The starting design is an antibody Fv that lies along the helices of a coiled coil domain-containing protein from Cyanophyceae.

Target sequence: MMSTQTSMTSQIKQKSVEQKQAYEAKVKAQFEQLNAQIDELKAKAKQAKAEAAVKYESALEELYARRDATQLKLEELQQAGEDAWMELQSGFEKAWNELAQSFDNALKKLQ

Starting heavy and light variable domains: VH: EVQLVESGGGLVQPGGSLRLSCAASGYFSTVLPIHWVRQAPGKGLEWIGGIIPSNGGTIFSPKFKGRFTISADTSKNTAYLQMNSLRAEDTAVYYCARPSLLNPFAYWGQGTLVTVSS VL: DIQMTQSPSSLSASVGDRVTITCRASSSVNSWFLHWYQQKPGKAPKLLIYSANKLQSGVPSRFSGSRSGTDFTLTISSLQPEDFATYYCQQDDDLPTFGQGTKVEIK

Computed backbone of the complex, before any changes:
Amino acid sequence: MMSTQTSMTSQIKQKSVEQKQAYEAKVKAQFEQLNAQIDELKAKAKQAKAEAAVKYESALEELYARRDATQLKLEELQQAGEDAWMELQSGFEKAWNELAQSFDNALKKLQ
Amino acid sequence: EVQLVESGGGLVQPGGSLRLSCAASGYFSTVLPIHWVRQAPGKGLEWIGGIIPSNGGTIFSPKFKGRFTISADTSKNTAYLQMNSLRAEDTAVYYCARPSLLNPFAYWGQGTLVTVSS
Amino acid sequence: DIQMTQSPSSLSASVGDRVTITCRASSSVNSWFLHWYQQKPGKAPKLLIYSANKLQSGVPSRFSGSRSGTDFTLTISSLQPEDFATYYCQQDDDLPTFGQGTKVEIK
């Protein structure tokens, strides 16, 4: 009967690992796609005229800071244990949303 | 609060073309895909494709690749569905939808009706 | 392509009844990528539950989602008059696909 209890505990742990891995894969893919777009925006900003470049530099600094913060949140989530990672989801999602808004604002300034 | 408004629907003859618009009021994410989904009268929902407005990247259901194209204009907060070589079976209400981080169709417009008839 | 099959196609129930709707995938779908929508006649679909069991903001707690094996289930614990609608499941583990829908009629 002890083997049955151990088997149930192992099955619960395996399901939690699968849920974490699927969540991480989904949000990492979204973050990597946004990173690629940030790199493209950086290249476009280098072509800006001098006056616009000052405005773009400030928006890009904000964008890079939020990218670094979001990367840190993703790393914290990835390294969190099975019981802790779900508590980190809201913090990551908030950071990601703020990064996406910062990107949209920077993009509008280049237009 | 984001509102999506589709427009450009109407009556068109078979073989014709039509361009639909999906205009967003308020916040318009350019980094997640804007999707087009249709629903034929009395039928279920069918995903057509989507576009990431910031870079123009598109993905399509295999069924619609080639006849439909999707584009976006970030300065107007608008996505477009260009439909060519229309057929009677393309008669449907066409919705645009935008995602949240975890869900591709978190928010929907009210739809625009396209009728393809002789 | 992953096909989603809903059952039943339609049902009739009384106010206060417990209603269950099942959605089965043709191949494995991770729970994070299974979603439920409500659509009332003449209206656009509305996201109800995302990632199998998470309620969208503003959705009443009488709605819940669960999974057993390859079957995903939407449950309405106590049916209300405003729950008359068609319900769709949808996956995006691969290219997005919807179930064919389940029409809920209130007696």

Binder residues carry the prefix H: or L: for their chain, and unprefixed residues belong to the target. Numbering runs sequentially along each chain rather than following an antibody scheme. All structures and binding outcomes here are computed predictions, not measurements.

In CDR-H1, H:Y27 and H:T30 hydrogen bond to D104, while H:V31 rests against L34, W96, A100 and F103. CDR-H2 meets Q33 and Q37. From CDR-H3, H:L101 contacts V27, Q30, E93 and W96, and H:L102 touches Y23. The light chain covers the region around Q19, K26 and W85.

In round 1, H:S54F improves predicted binding. The CDR-H2 serine hydrogen bonds to Q37 and touches F103. Phenylalanine gives up that bond but spreads across Q37, E40, L41, K44, F103 and L107. The ring probably pays its way by covering hydrophobic side chains and the nonpolar stems of polar ones. This becomes the best design so far.

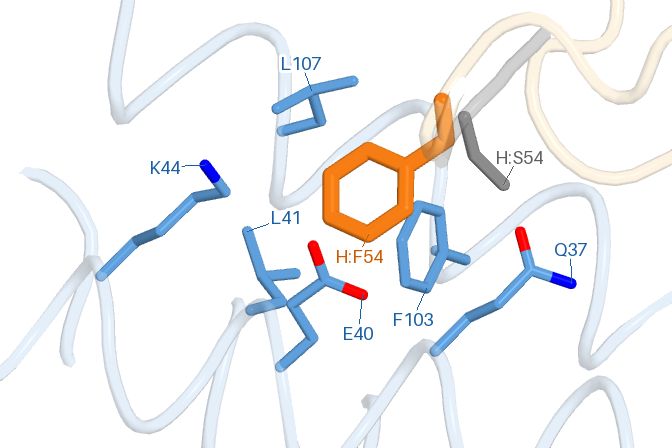
H:S54F with the old side chain in gray, the new one in orange, and target residues Q37, E40, L41, K44, F103 and L107 in blue. Here and below, any dashes link polar atoms that lie close in one sampled model; the text follows the consensus of the predictions, so the two can differ.

For the round 2 binder, carrying H:F28V and H:L101V, the modelled association is strongly disfavored relative to the best design so far. H:F28 only grazes D104, whereas H:L101 lies against V27, Q30, F92, E93 and W96. The variant cannot be placed reliably, so we have no new contacts to inspect. Shortening the leucine is the likelier cause, though the pair does not isolate it. Neither mutation is kept.

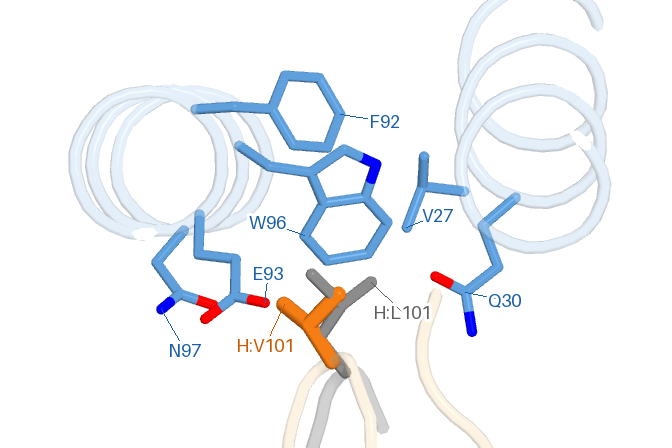
H:L101V near V27, Q30, F92, E93 and W96.

Swap in H:L32V and H:F54L for round 3, and the binder is predicted to end up much weaker. Again, no trustworthy pose emerges. The original residues cover W96 and the patch around L41 and F103, respectively, and shrinking both may remove too much support at once. Both mutations are discarded.

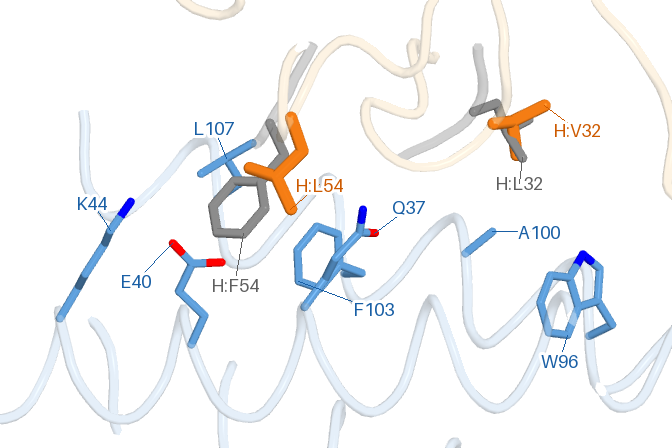
H:F54L and H:L32V near Q37, W96, F103 and L107.

The computed outcome of H:Y27N with H:F54Y, in round 4, is a loss of binding. In CDR-H1, asparagine gives up the tyrosine's hydrogen bond to D104 and hardly reaches Q101, although H:S29 picks up a bond to D104. The new tyrosine at H:54 bonds to the backbone of L41 but no longer packs against L41 or K44. Either loss could matter, and the pair is dropped.

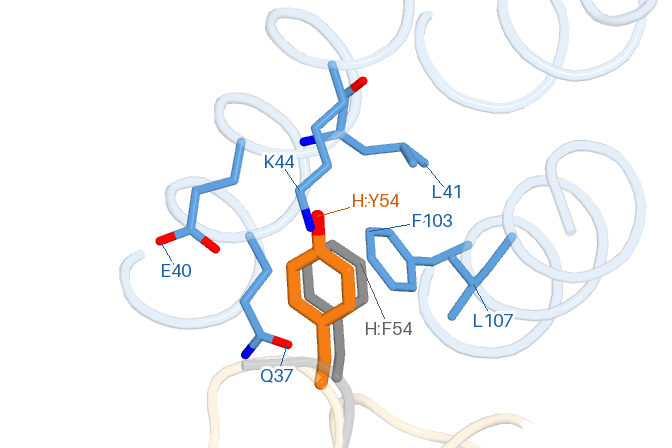
H:F54Y beside Q37, E40, L41, K44, F103 and L107.

In round 5, H:L32Q and L:S31D together strengthen predicted binding. Glutamine keeps only a glancing contact with W96, where leucine sat firmly. In CDR-L1, aspartate settles against Q19, which serine merely brushed, and neighboring L:W32 gains a hydrogen bond to it. The contacts point to the light chain as the source of the gain, without proving it. Both mutations carry forward.

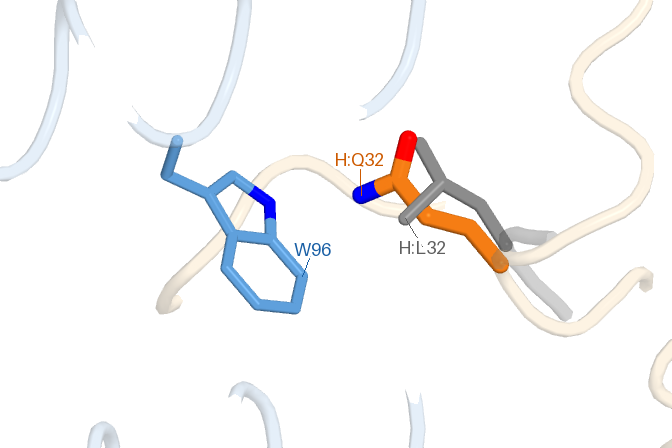
H:L32Q next to W96.

With H:G57D and H:P104I in round 6, the modelled association is favored over the best design so far. Neither original residue has a steady contact, and the replacements only skim Q33 and Y23, respectively. Elsewhere, H:Y27 gains hydrogen bonds to the backbone of A100 and Q101, while H:L101 loses touch with Q30 and E93. Replacing glycine and proline can reshape loops, so the benefit may be indirect, but the contacts do not settle it. Both are kept.

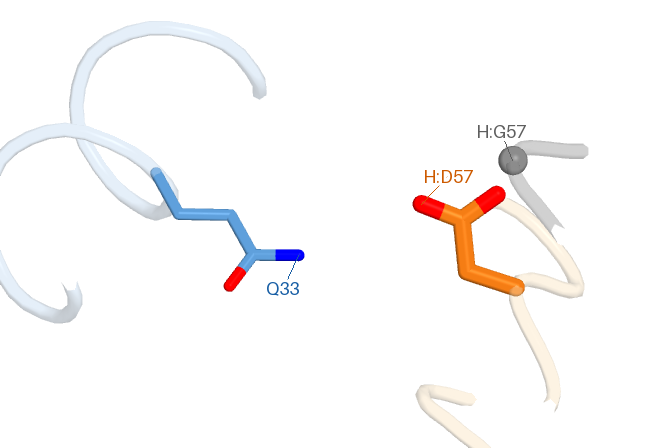
H:G57D near Q33.

Introduce H:Q32L and H:S100K in round 7, and the binder is expected to end up stronger. By now the glutamine contacts W96 and A100 and hydrogen bonds to N97, and the restored leucine retains the packing without the bond. In CDR-H3, lysine reaches E93, which serine scarcely touches, and forms a salt bridge. That charge pairing is a plausible source of the gain, though H:V31 also gains a backbone hydrogen bond to Q37. This is the new best design so far.

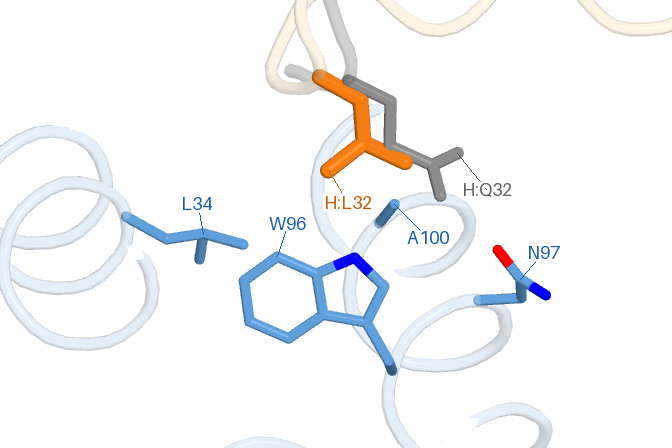
H:Q32L beside L34, W96, N97 and A100.

The predicted outcome of H:L101G, in round 8, is a large loss of binding. Leucine nestles against V27, F92 and W96, and with glycine the complex has no dependable pose. This mutation stands alone, so the position clearly matters in the model. Glycine presumably leaves the hydrophobic patch uncovered and may also loosen the loop. The leucine stays.

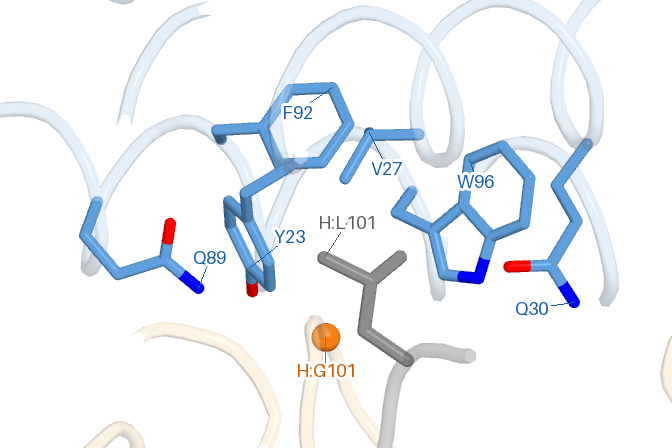
H:L101G laid onto the earlier design's pose, near V27, F92 and W96.

In round 9, H:K100N with H:L101W sharply weakens predicted binding. Asparagine loses the E93 salt bridge and finds no stable partner. Tryptophan still contacts V27, F92 and W96 and even hydrogen bonds to E93, but H:Y27 loses its bonds to the target backbone. The bulky ring may shift how the binder sits, adding to the cost of the lost charge. Neither is retained.

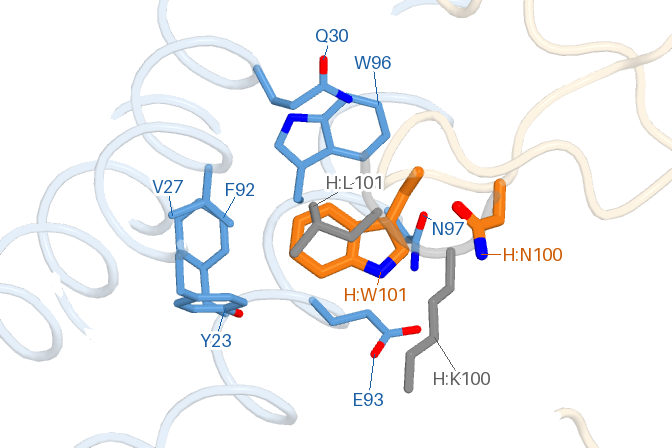
H:L101W and H:K100N near V27, F92, E93 and W96.

For the binder carrying H:T30N and H:L32T in round 10, the computed association is on par with the best design so far. Asparagine preserves the hydrogen bonds to D104 and the contact with L107. Threonine at H:32 still touches W96 but lets go of A100. With the main interactions intact, these CDR-H1 positions seem to allow some variation. The pair is not adopted.

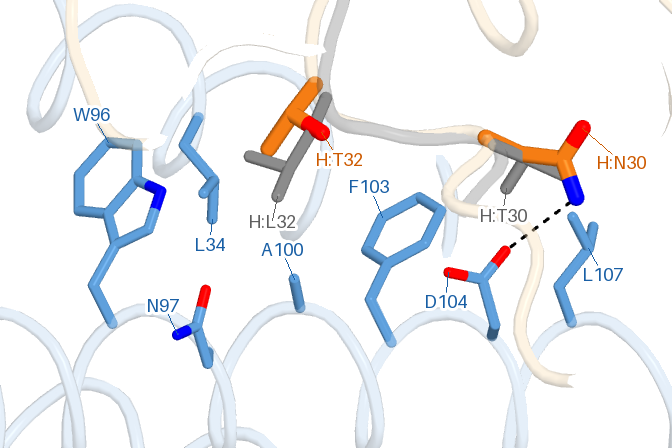
H:T30N and H:L32T near W96, A100, D104 and L107.

Put in H:L32Q and H:L101D for round 11, and the modelled binder ends up far weaker. Glutamine touches W96 and bonds to N97, much as it does in an earlier improved design, so suspicion falls on the aspartate. It abandons the leucine's hydrophobic contacts and brings a negative charge close to E93, while the H:K100 salt bridge disappears. Both mutations are set aside.

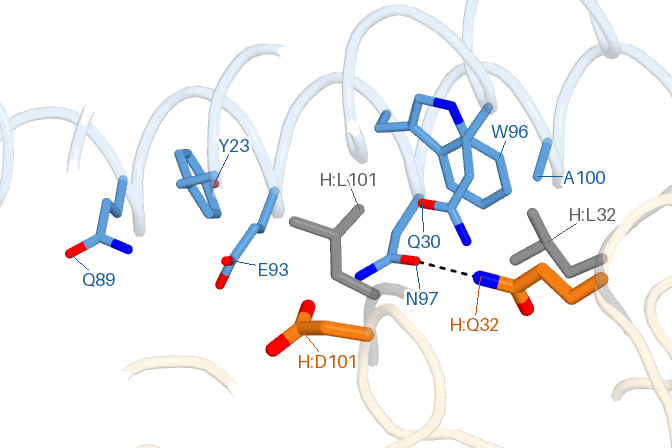
H:L101D and H:L32Q near E93, W96 and N97.

In round 12, the expected result of H:F54L and H:K100N is a loss of binding. Leucine reaches only Q37 and F103, leaving E40, L41, K44 and L107 behind. Asparagine trades the E93 salt bridge for a backbone hydrogen bond to W96. Each change gives up an interaction gained earlier, so both may contribute, and neither is kept.

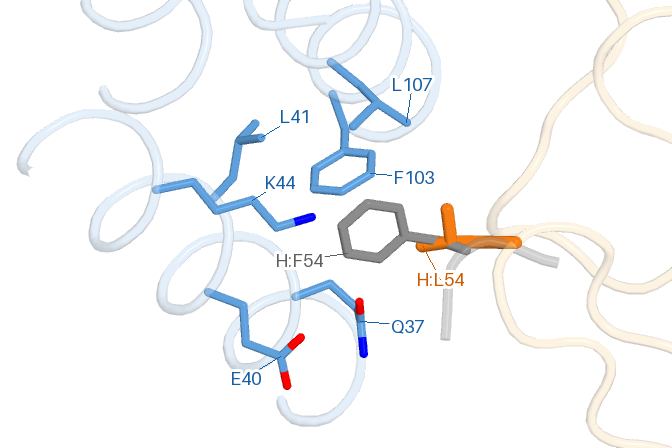
H:F54L beside Q37, E40, L41, K44, F103 and L107.

In round 13, H:Y27R with L:D31N has no appreciable effect on predicted binding. Arginine contacts and hydrogen bonds to Q101 but lacks the tyrosine's bonds to D104 and the target backbone. Asparagine sits more loosely against Q19 than aspartate does. These contacts appear less important than they look, and the best design so far stands.

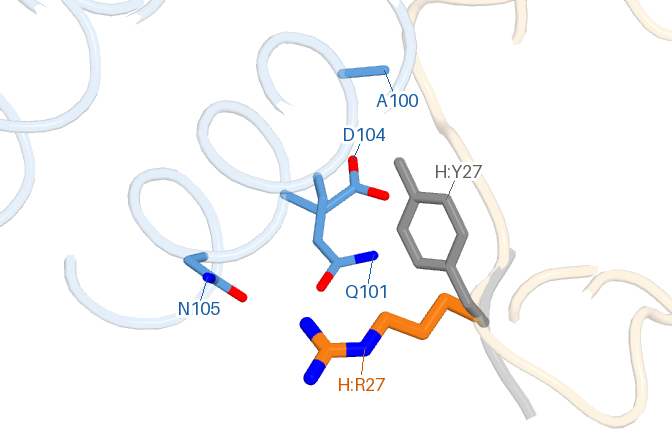
H:Y27R near A100, Q101 and D104.

With H:L102Y and L:N30T in round 14, the modelled association is heavily disfavored relative to the best design so far. Tyrosine keeps the leucine's contacts with Y23, K26 and V27 and adds hydrogen bonds to Y23 and E93, but loses Q30. In CDR-L1, threonine still touches Q19, without the asparagine's bond to its backbone. The larger ring may unsettle CDR-H3, since H:K100 also stops packing against E93, but the effects cannot be separated. Both are dropped.

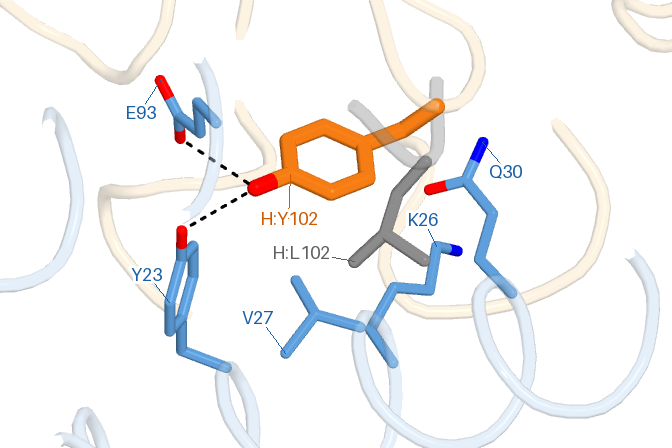
H:L102Y among Y23, K26, V27, Q30 and E93.

Swap in H:F54V and L:N30T for round 15, and the binder is predicted to end up weaker. Of the whole patch that phenylalanine covers, valine reaches only Q37. Threonine stays against Q19 and hydrogen bonds to it, though adjacent L:D31 loses its contact there. The shrunken CDR-H2 footprint is a likely cause, with a light chain contribution possible. The pair is not carried forward.

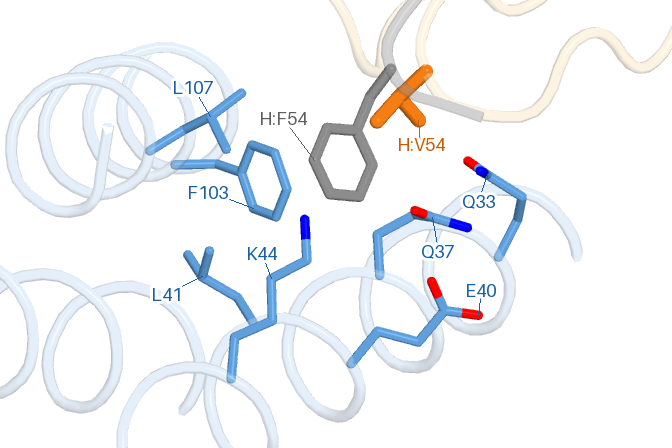
H:F54V near Q37, L41, F103 and L107.

The computed outcome of H:Y27E, in round 16, is no real change in binding. Glutamate sheds the tyrosine's hydrogen bonds and only brushes Q101, while H:S29 gains a backbone bond to D104 that may compensate. With arginine also tolerated, this position looks permissive, which suggests that H:F54Y is the costlier change in round 4. The tyrosine remains.

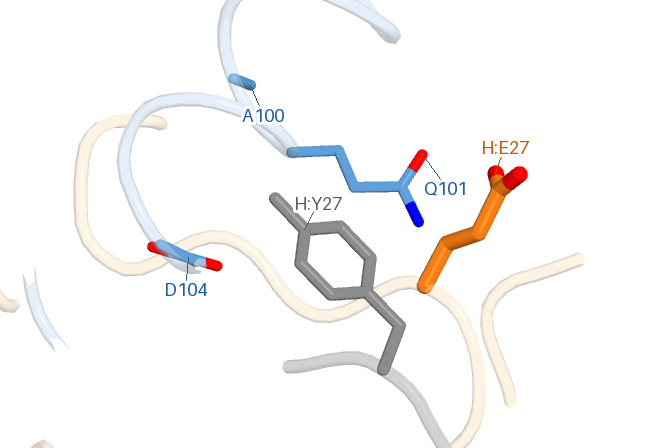
H:Y27E near A100, Q101 and D104.

The best design overall comes from round 7. It carries H:S54F, H:G57D, H:S100K, H:P104I and L:S31D, with H:L32 back to its original identity. It is predicted to bind far better than the starting design, with a confidently modelled interface.

Final sequences: VH: EVQLVESGGGLVQPGGSLRLSCAASGYFSTVLPIHWVRQAPGKGLEWIGGIIPFNGDTIFSPKFKGRFTISADTSKNTAYLQMNSLRAEDTAVYYCARPKLLNIFAYWGQGTLVTVSS VL: DIQMTQSPSSLSASVGDRVTITCRASSSVNDWFLHWYQQKPGKAPKLLIYSANKLQSGVPSRFSGSRSGTDFTLTISSLQPEDFATYYCQQDDDLPTFGQGTKVEIK

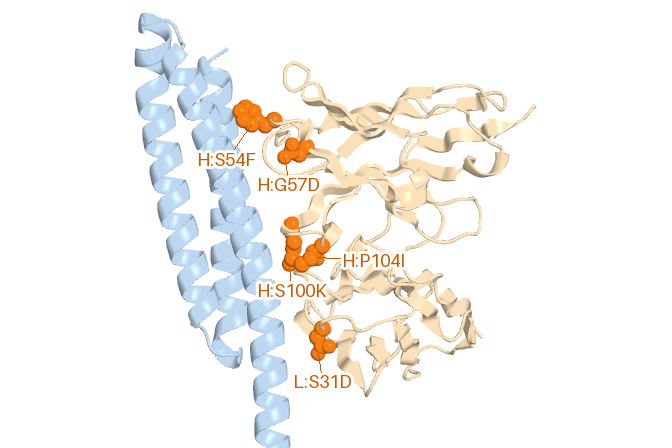
The whole final complex, with the target in pale blue, the binder in pale orange, and side chains that differ from the start as orange spheres.

Against this target, the predictions favor well-fitted hydrophobic side chains supported by polar contacts. The best single-mutation evidence is for phenylalanine at H:54, spanning the patch around L41, F103 and L107, and leucine at H:101, against V27, F92 and W96. Lysine at H:100 pairs with E93, and leucine at H:102 lies along Y23, K26, V27 and Q30, although both are tested only alongside other changes. Around them, H:V31 provides nonpolar packing, a small polar residue at H:30 bonds to D104, L:W32 and L:F33 cover Y23, and L:D93 forms a salt bridge with K26. There is more freedom at H:27, and some at H:32 and L:31.

The predictions argue against shrinking H:54 or adding a hydroxyl to its ring, making H:101 smaller, bulkier or acidic, removing the positive charge at H:100, and enlarging H:102 to tyrosine. In these models, a new hydrogen bond seldom makes up for disturbing a well-seated hydrophobic side chain.